The target is a DUF3783 domain-containing protein from Lachnospiraceae, possibly a single domain of it, with the sequence: MEQSKILLYNLKSAKGSKIEKLCKRLSIEVKHVVEEEYLNSIGNLAGTLEKKEDNQLNGRTEEAFQDEMFIMVNFTDSLLDQFLKEYRKTHIDSVSLRAIMTPNNQVWNSYELYHELCRERDAMKAFE

The starting binder is a nanobody, numbered sequentially along its chain: EVQLVESGGGLVQAGGSLRLSCVASGIPLKYFGTAWYRQPPGNERDWVATIYDGKTKYADSVKGRFTVSRDNAKNTLYLQMNSLEPEDTATYYCWDYLYVIWGQGTLVTVSS

Structure prediction before any mutation:
């Protein structure tokens, strides 16, 4: 019974609005993550972890990234299939930085996840 | 539990072959790209091969010798390594681009 959510980064554009409409049709809760929240764990932003578990991340300074990114939270396989099919059918431009939250990565903050996705992005860009 | 588990590593003579497997649990591999990386002793982790949407890409150092494949029904990524050379000695890791997760690695040692 966990609510499906999507965390949106730097998607306040027309593309972001299309993603929001798609999410509403599929009963996916949308959260726009703001720069002040980037040091919180992904799990905290998603509502699965308490904020206290992020104390070791306090004091880190880094300029906020401006790349588009989204993180899918509590997606069943069925919902993921639906979301990807509908994304393609509605001709929404792609977002190259995308991930599924897992028990493993939910303890990361947004900077840590972003840097992991960027590290490997070049290997994938020839496919998109 | 979400994990990637590599297997199939071992000791092999130069010129030999090995087949590595990476079995995913708790996540499906089919939705996006999956890849092999390797970390030679004392060195950085290097990209080896990626498969996505039925297409494959390889690092120059392994082209023509290694083949990546994925069996979505078995939720398993494979790396067929032929004509092995001592410089292929490394710990080989499996990676999923959507779930952003590494395997624990499997050691391949190629003796001359």
């Amino acid at each position: 019974m966990e609510q499906s959510k999507i965390l949106l980064y730097n998607l306040k554009s027309a593309k972001g609005s299309k993603i929001e409409k798609l999410c509403k049709r599929l009963s996916i809760e949308v959260k726009h993550v703001v720069e002040e929240e980037y040091l919180n764990s992904i799990g905290n932003l998603a509502g699965t972890l308490e904020k206290k578990e992020d104390n070791q991340l306090n004091g880190r300074t880094e300029e906020a990234f401006q790349d588009e990114m989204f993180i899918m939270v509590n997606f069943t396989d069925s919902l993921l299939d639906q979301f990807l099919k509908e994304y393609r059918k509605t001709h929404i431009d792609s977002v190259s930085l995308r991930a599924i939250m897992t028990p493993n990565n939910q303890v990361w903050n947004s900077y840590e996840l972003y840097h992991e996705l960027c590290r490997e992005r070049d290997a994938m860009k020839a496919f998109e | 539990e979400v994990q990637l588990v590599e297997s199939g590593g071992g000791l092999v003579q130069a010129g030999g072959s090995l087949r590595l497997s990476c079995v995913a649990s708790g996540i499906p591999l089919k939705y996006f790209g999956t890849a092999w990386y390797r970390q030679p002793p004392g060195n950085e982790r290097d990209w080896v091969a990626t498969i996505y949407d039925g297409k494959t890409k390889y690092a120059d150092s392994v082209k023509g010798r290694f083949t990546v494949s994925r069996d979505n029904a078995k939720n398993t990524l494979y790396l067929q390594m032929n004509s092995l050379e001592p410089e292929d000695t490394a710990t080989y890791y499996c990676w999923d681009y959507l779930y952003v997760i590494w395997g624990q690695g499997t050691l391949v040692t190629v003796s001359s």

All structures and binding effects described here are computational predictions, and none comes from experiment.

The first round, K30T+K55E, is predicted to impair binding. In the binder's CDR1, Lys30 only grazes target Asp81, and threonine keeps no stable contact. In CDR2, Glu55 rests against target Phe127 as the lysine did. Binder Tyr52 and Asp53 gain polar links to target Arg98 and Arg88, respectively, but binder Tyr31 loses its packing on target Leu80 and Asp81 and its hydrogen bond to the Asp77 backbone. That loss may outweigh the gains, as may removing positive charge near an acidic surface. The starting design remains the incumbent, the best design so far.

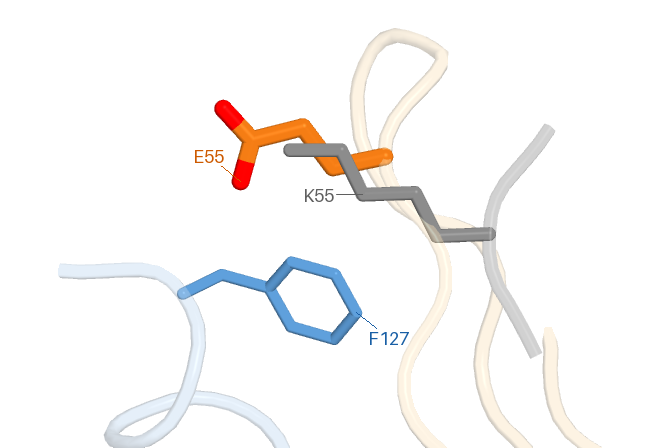
K55E is shown beside target Phe127, with the old side chain in gray, the new one in orange and target residues in blue. Each close-up shows one of several predicted models, with close polar atoms joined by dashes; the text goes by what most predictions agree on, which may be fewer bonds.

In the second round, the CDR2 replacement Y52L is predicted to be neutral. The binder's tyrosine lies against target Met124 and Phe127, whereas leucine reaches only Phe127, and binder framework residue Trp47 picks up a contact with target Ala123. A smaller hydrophobic side chain apparently serves about as well here. With nothing gained, the incumbent keeps Tyr52.

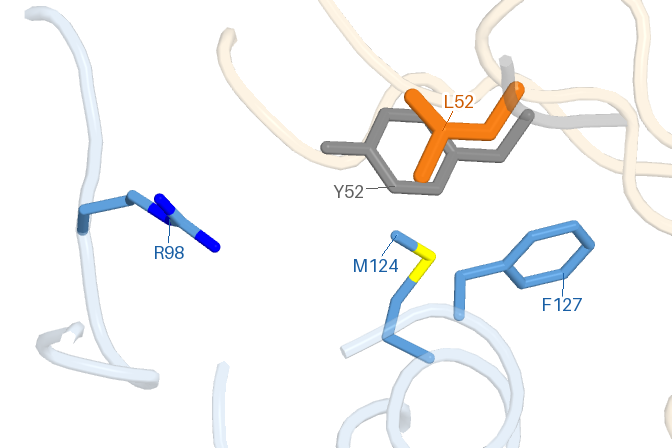
Y52L is shown with target Arg98, Met124 and Phe127.

F32H+G33E+Y99W, the third round, is computed to be highly unfavorable and is discarded. In the incumbent, binder Phe32 packs against target Arg98 and Met124, binder Gly33 just brushes Met124, and Tyr99 in CDR3 lies on target Ile100 and Thr102. The variant cannot be placed reliably on the target, so its contacts offer no explanation. Crowding by glutamate or tryptophan is conceivable, as is a poor fit of the more polar histidine.

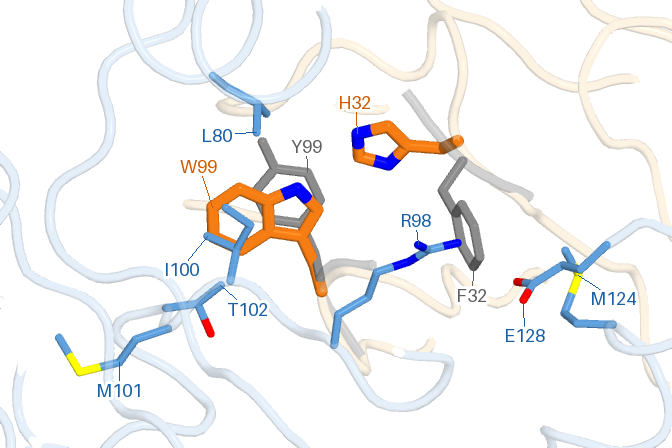
Y99W and F32H, overlaid on the earlier design's pose, are shown with target residues including Arg98, Ile100, Thr102 and Met124.

With F32L+Y99R in the fourth round, the modelled interaction gets much weaker. Leucine removes the binder ring that meets target Arg98 and Met124, while arginine puts a flexible, charged chain where a ring covered target Ile100 and Thr102. No dependable binding geometry emerges. One or both aromatic side chains probably matter, and the incumbent retains them.

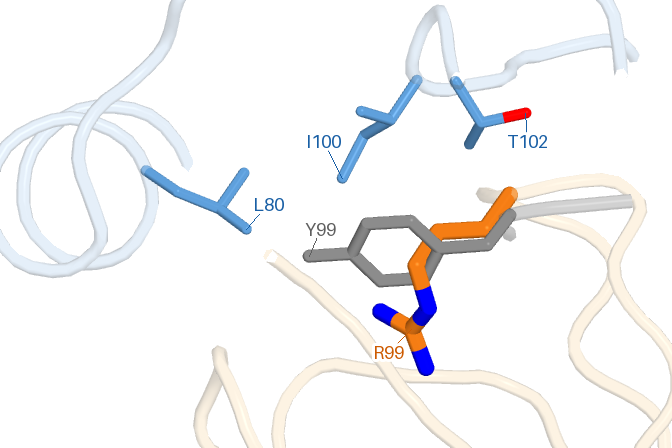
Y99R is shown with target Leu80, Ile100 and Thr102.

The fifth round makes the CDR3 replacement W95R, which is predicted to improve binding. The binder's tryptophan merely packs against target Glu120. Arginine forms salt bridges with both Glu116 and Glu120, a turn apart on a target helix, and donates a hydrogen bond to the Glu116 backbone. Matching this acidic patch with a positive charge seems to more than compensate for the nearby like charge of target Arg119 and a lost hydrogen bond between binder Tyr37 and Glu120. The variant becomes the incumbent.

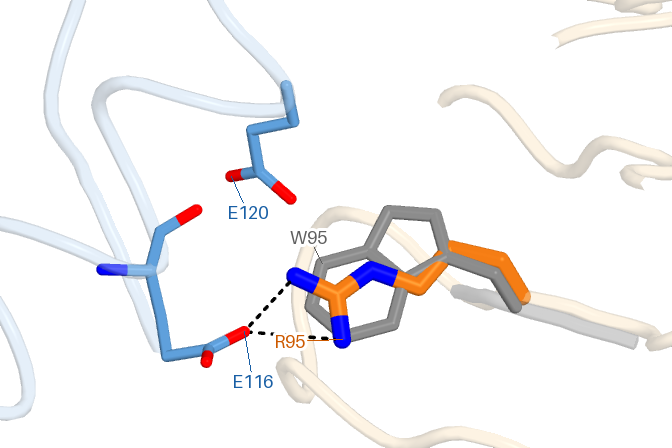
W95R is shown with target Glu116 and Glu120.

P28S+Y31Q is predicted to be harmful in the sixth round and is not kept. Binder Pro28 has only a marginal contact with target Asp77, but binder Tyr31 covers target Leu80, Asp81 and Leu84 and hydrogen-bonds to Asp81 and the Asp77 backbone. Neither new residue holds a lasting contact. CDR3 also shifts, gaining some packing but losing hydrogen bonds to the target's Glu116 backbone and Asn105. The likeliest cause is that glutamine cannot replace a broad ring on the helix's leucines, although its effect is not isolated.

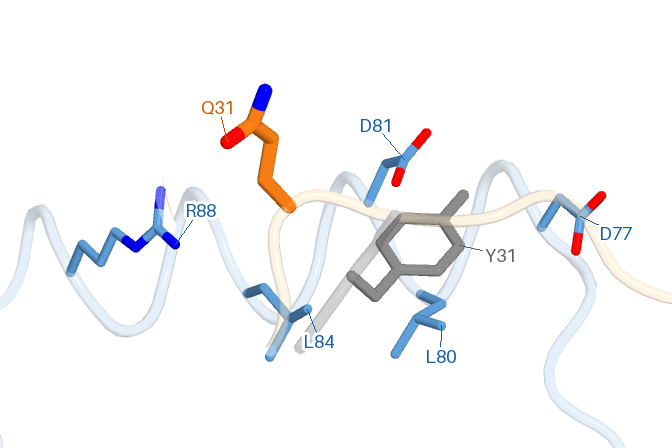
Y31Q is shown with target Asp77, Leu80, Asp81, Leu84 and Arg88.

The seventh round pairs K30R+Y31F and is predicted to be beneficial. Binder Arg30 turns the lysine's glancing contact with target Asp81 into a salt bridge, plausibly because its guanidinium group reaches the carboxylate more readily. Binder Phe31 gives up the tyrosine's hydrogen bonds yet packs against target Asp77, Leu80, Asp81 and Leu84. This suggests that the hydroxyl is dispensable, at least alongside Arg30. Both replacements enter the incumbent.

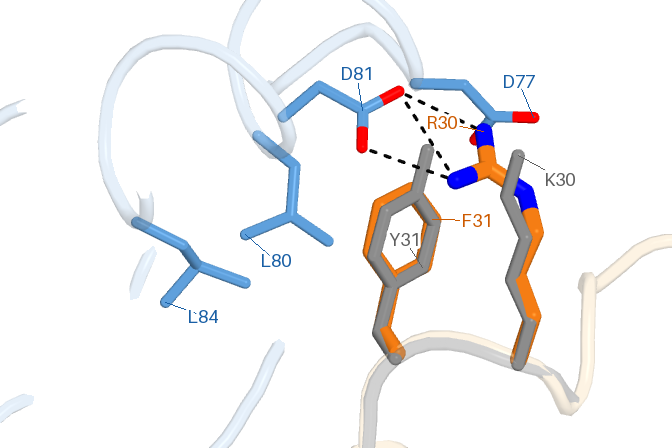
Y31F and K30R are shown with target Asp77, Leu80, Asp81 and Leu84.

The modelled interaction gets stronger with P28N+F31Y+F32Y in the eighth round. Binder Asn28 hydrogen-bonds to target Asp77, against which proline could only pack. The restored binder Tyr31 keeps the ring's packing and recovers the hydrogen bonds to target Asp81 and the Asp77 backbone. Binder Tyr32 meets target Arg98 and Met124 just as phenylalanine did, and binder Val100 gains a contact with target Glu120. Adding hydrogen bonds while preserving the rings may explain the gain, though no single replacement can be credited. All three are carried forward.

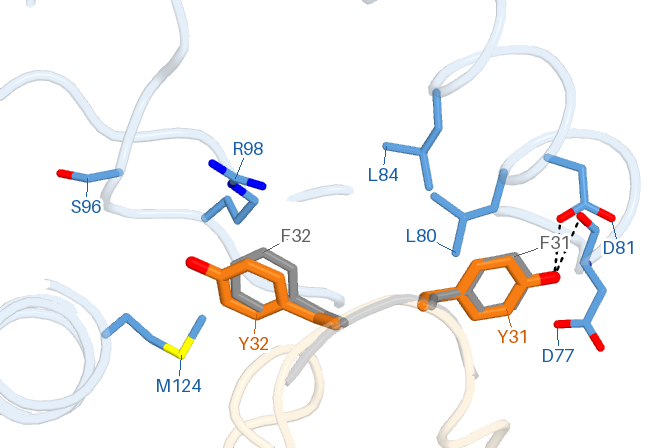
F31Y and F32Y are shown with target residues including Asp77, Leu80, Asp81, Leu84, Arg98 and Met124.

In the ninth round, R30K+L98W is predicted to be strongly deleterious and is set aside. Lysine at binder position 30 gives up the salt bridge to target Asp81. Binder Leu98 lies along the target strand from Arg98 to Ile100, with a main-chain hydrogen bond to Ile100. Tryptophan keeps that bond and reaches target Met72, Leu80 and Leu84, but leaves Ala99. Binder Tyr31 also loses its packing on target Asp77, and binder Val100 on target Glu120. The bulky indole may displace its neighbors, but the contacts do not fully account for so large a decline.

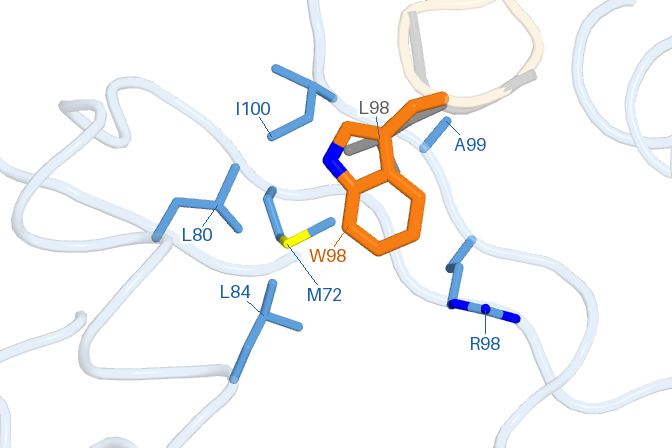
L98W is shown with target Met72, Leu80, Leu84, Arg98, Ala99 and Ile100.

Y32A+I51L+Y97E, tried in the tenth round, is predicted to impair binding severely. Alanine at binder position 32 abandons target Arg98 and Met124, and leucine at 51 loses a faint contact with target Phe127. Binder Tyr97 spans target Glu120, Ala123 and Met124, whereas glutamate touches only Glu120, bringing negative charges together. Binder Asn28 also loses its hydrogen bond, and some contacts form elsewhere. Lost aromatic packing and charge repulsion probably both contribute, and the incumbent stands.

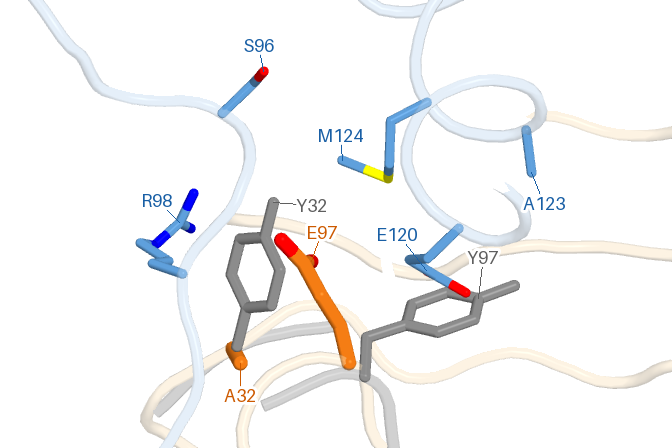
Y97E and Y32A are shown with target residues including Arg98, Glu120, Ala123 and Met124.

The eleventh round's K55R is predicted to be harmless, though no improvement. The binder's arginine packs on target Phe127 like the lysine and adds a hydrogen bond to its backbone. A bond near the end of the target chain may be too exposed to water to add much. Lys55 stays.

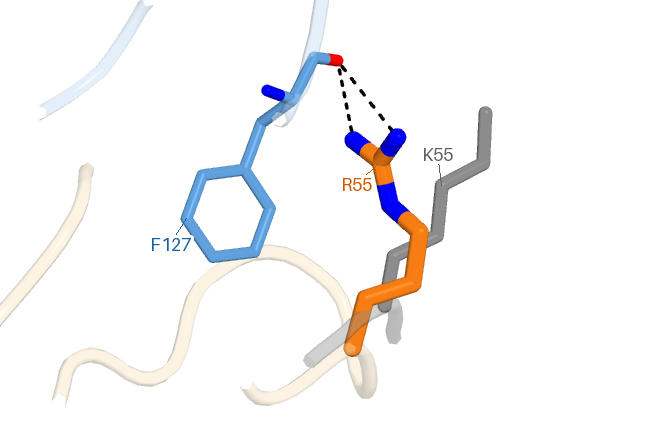
K55R is shown beside target Phe127.

On its own, Y97R is computed to be unfavorable in the twelfth round and is not adopted. The binder's arginine packs against target Leu117, Glu120 and Met124 and hydrogen-bonds to the Leu117 backbone, but it leaves Ala123 and forms no salt bridge with Glu120. Despite some added contacts nearby, binder Val100 loses touch with Glu120. This stretch of helix appears to suit a flat ring better than a flexible cation, so proximity to an acidic residue is not enough to justify a positive charge.

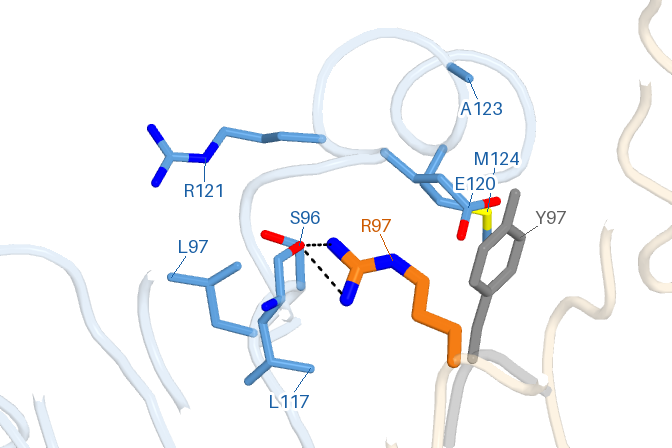
Y97R is shown with target residues including Leu117, Glu120, Ala123 and Met124.

For R30N+Y52Q+D96I, the thirteenth round, the modelled interaction is far weaker. The replacements remove the binder's charged partner for target Asp81, put a polar amide where a ring met target Met124 and Phe127, and change binder Asp96, which scarcely reaches target Glu120. That aspartate could still help shape CDR3, but the variant's placement is too uncertain to identify a cause. The incumbent is unchanged.

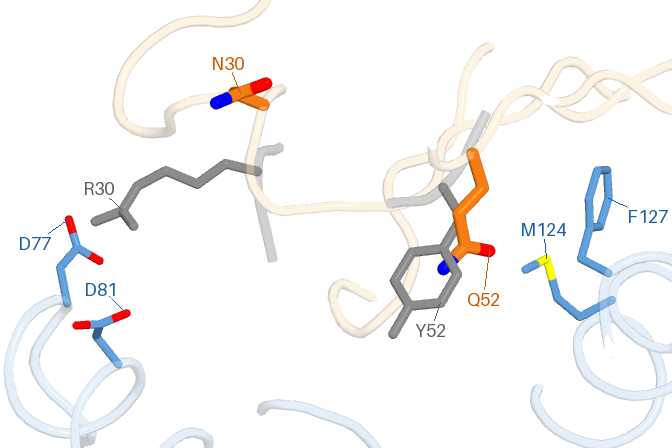
Y52Q and R30N are shown with target Asp77, Asp81, Met124 and Phe127.

The fourteenth round rewrites a stretch of CDR3 with R95T+D96N+Y97T, which is predicted to be very harmful and is dropped. Threonine can reproduce neither binder Arg95's salt bridges to target Glu116 and Glu120 nor binder Tyr97's coverage of target Ala123 and Met124, and asparagine removes the charge between those binder positions. A weakened hold on this helix is a reasonable inference, although no trustworthy model of the complex is obtained.

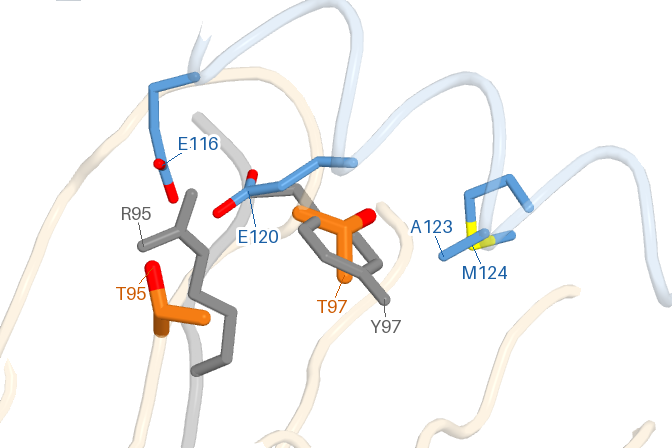
Y97T and R95T are shown with target Glu116, Glu120, Ala123 and Met124.

L98Y+Y99R is computed to be strongly unfavorable in the fifteenth round. In the incumbent, binder Leu98 and Tyr99 pack along the target from Arg98 to Thr102, with backbone hydrogen bonds to target Ile100 and Asn105. The variant finds no well-defined position and is not retained. The result echoes the earlier declines with a larger residue at binder position 98 or arginine at 99, but neither change has been tried alone.

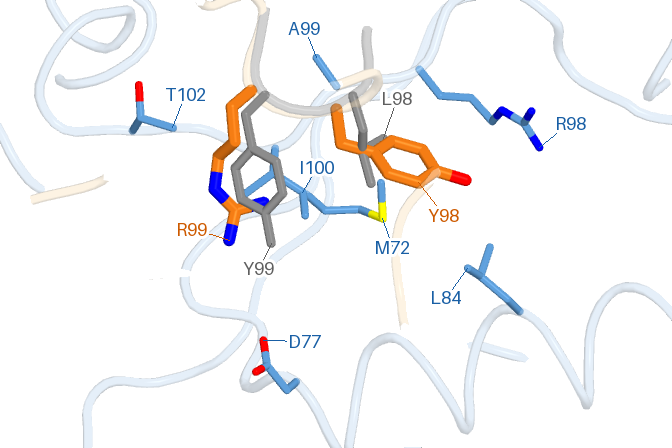
L98Y and Y99R are shown with target residues including Met72, Arg98, Ala99, Ile100 and Thr102.

In the sixteenth round, K57R+Y97S is predicted to be deleterious. Arg57 in the binder's CDR2 preserves the lysine's packing on target Ala126 and Phe127. Binder Ser97 hydrogen-bonds to target Glu120 but no longer covers Ala123 and Met124. Binder Tyr37 gains contacts with target Arg119 and Glu120, while binder Val100 loses its contact with Glu120. As with the other replacements of Tyr97, the missing ring is the probable cost, and the variant is passed over.

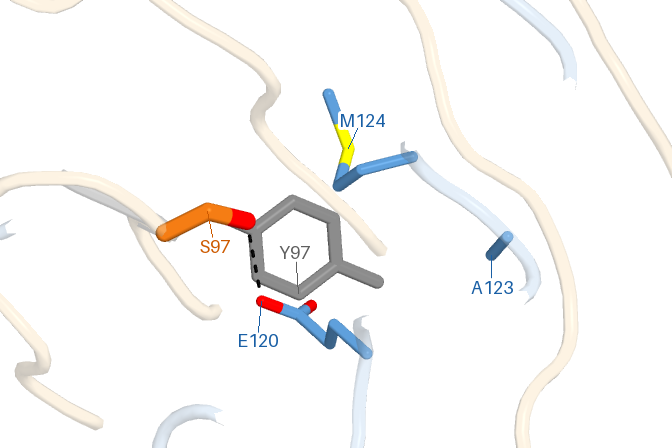
Y97S is shown with target Glu120, Ala123 and Met124.

The best design overall is the incumbent from the eighth round, which differs from the start by P28N+K30R+F32Y+W95R. It is predicted to bind far better than the starting nanobody, and its interface is modelled with confidence.

Its sequence is: EVQLVESGGGLVQAGGSLRLSCVASGINLRYYGTAWYRQPPGNERDWVATIYDGKTKYADSVKGRFTVSRDNAKNTLYLQMNSLEPEDTATYYCRDYLYVIWGQGTLVTVSS

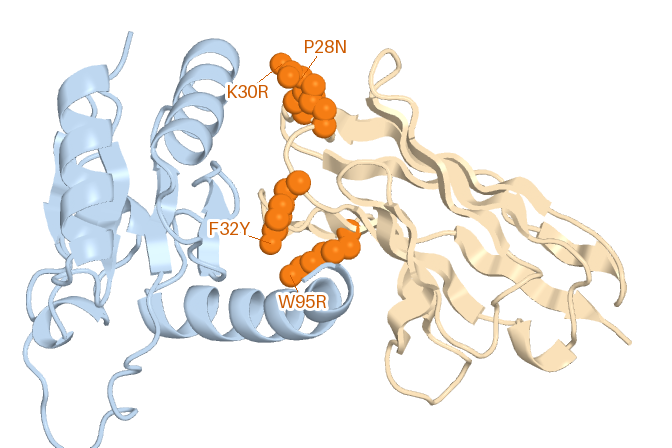
The whole final complex is shown with the target in pale blue, the binder in pale orange and the side chains that differ from the start as orange spheres.

For this target, the predictions favor a binder that complements the acidic residues on its helices while covering the hydrophobic surface beside them. The clearest case is arginine at binder position 95, facing target Glu116 and Glu120. On the helix running from target Asp77 to Leu84, the favored combination is a hydrogen-bond donor such as asparagine at binder position 28, arginine at 30 and an aromatic ring at 31, with the evidence coming from grouped replacements. Aromatic side chains are also favored at binder positions 32, against target Arg98 and Met124, and 97, across target Glu120, Ala123 and Met124.

Along the target's strand and the following loop, the predictions support keeping binder Leu98 and Tyr99 with their backbone hydrogen bonds, while the unvaried binder Val100 packs against target Trp108 and Leu113. CDR2 seems more tolerant around target Phe127, accepting leucine at binder position 52 and arginine at 55 without predicted gain. The changes to avoid are small or charged residues at binder position 97 and, less certainly, loss of the rings at 31 and 32, loss of the arginines at 30 and 95, added bulk at 98 and arginine at 99.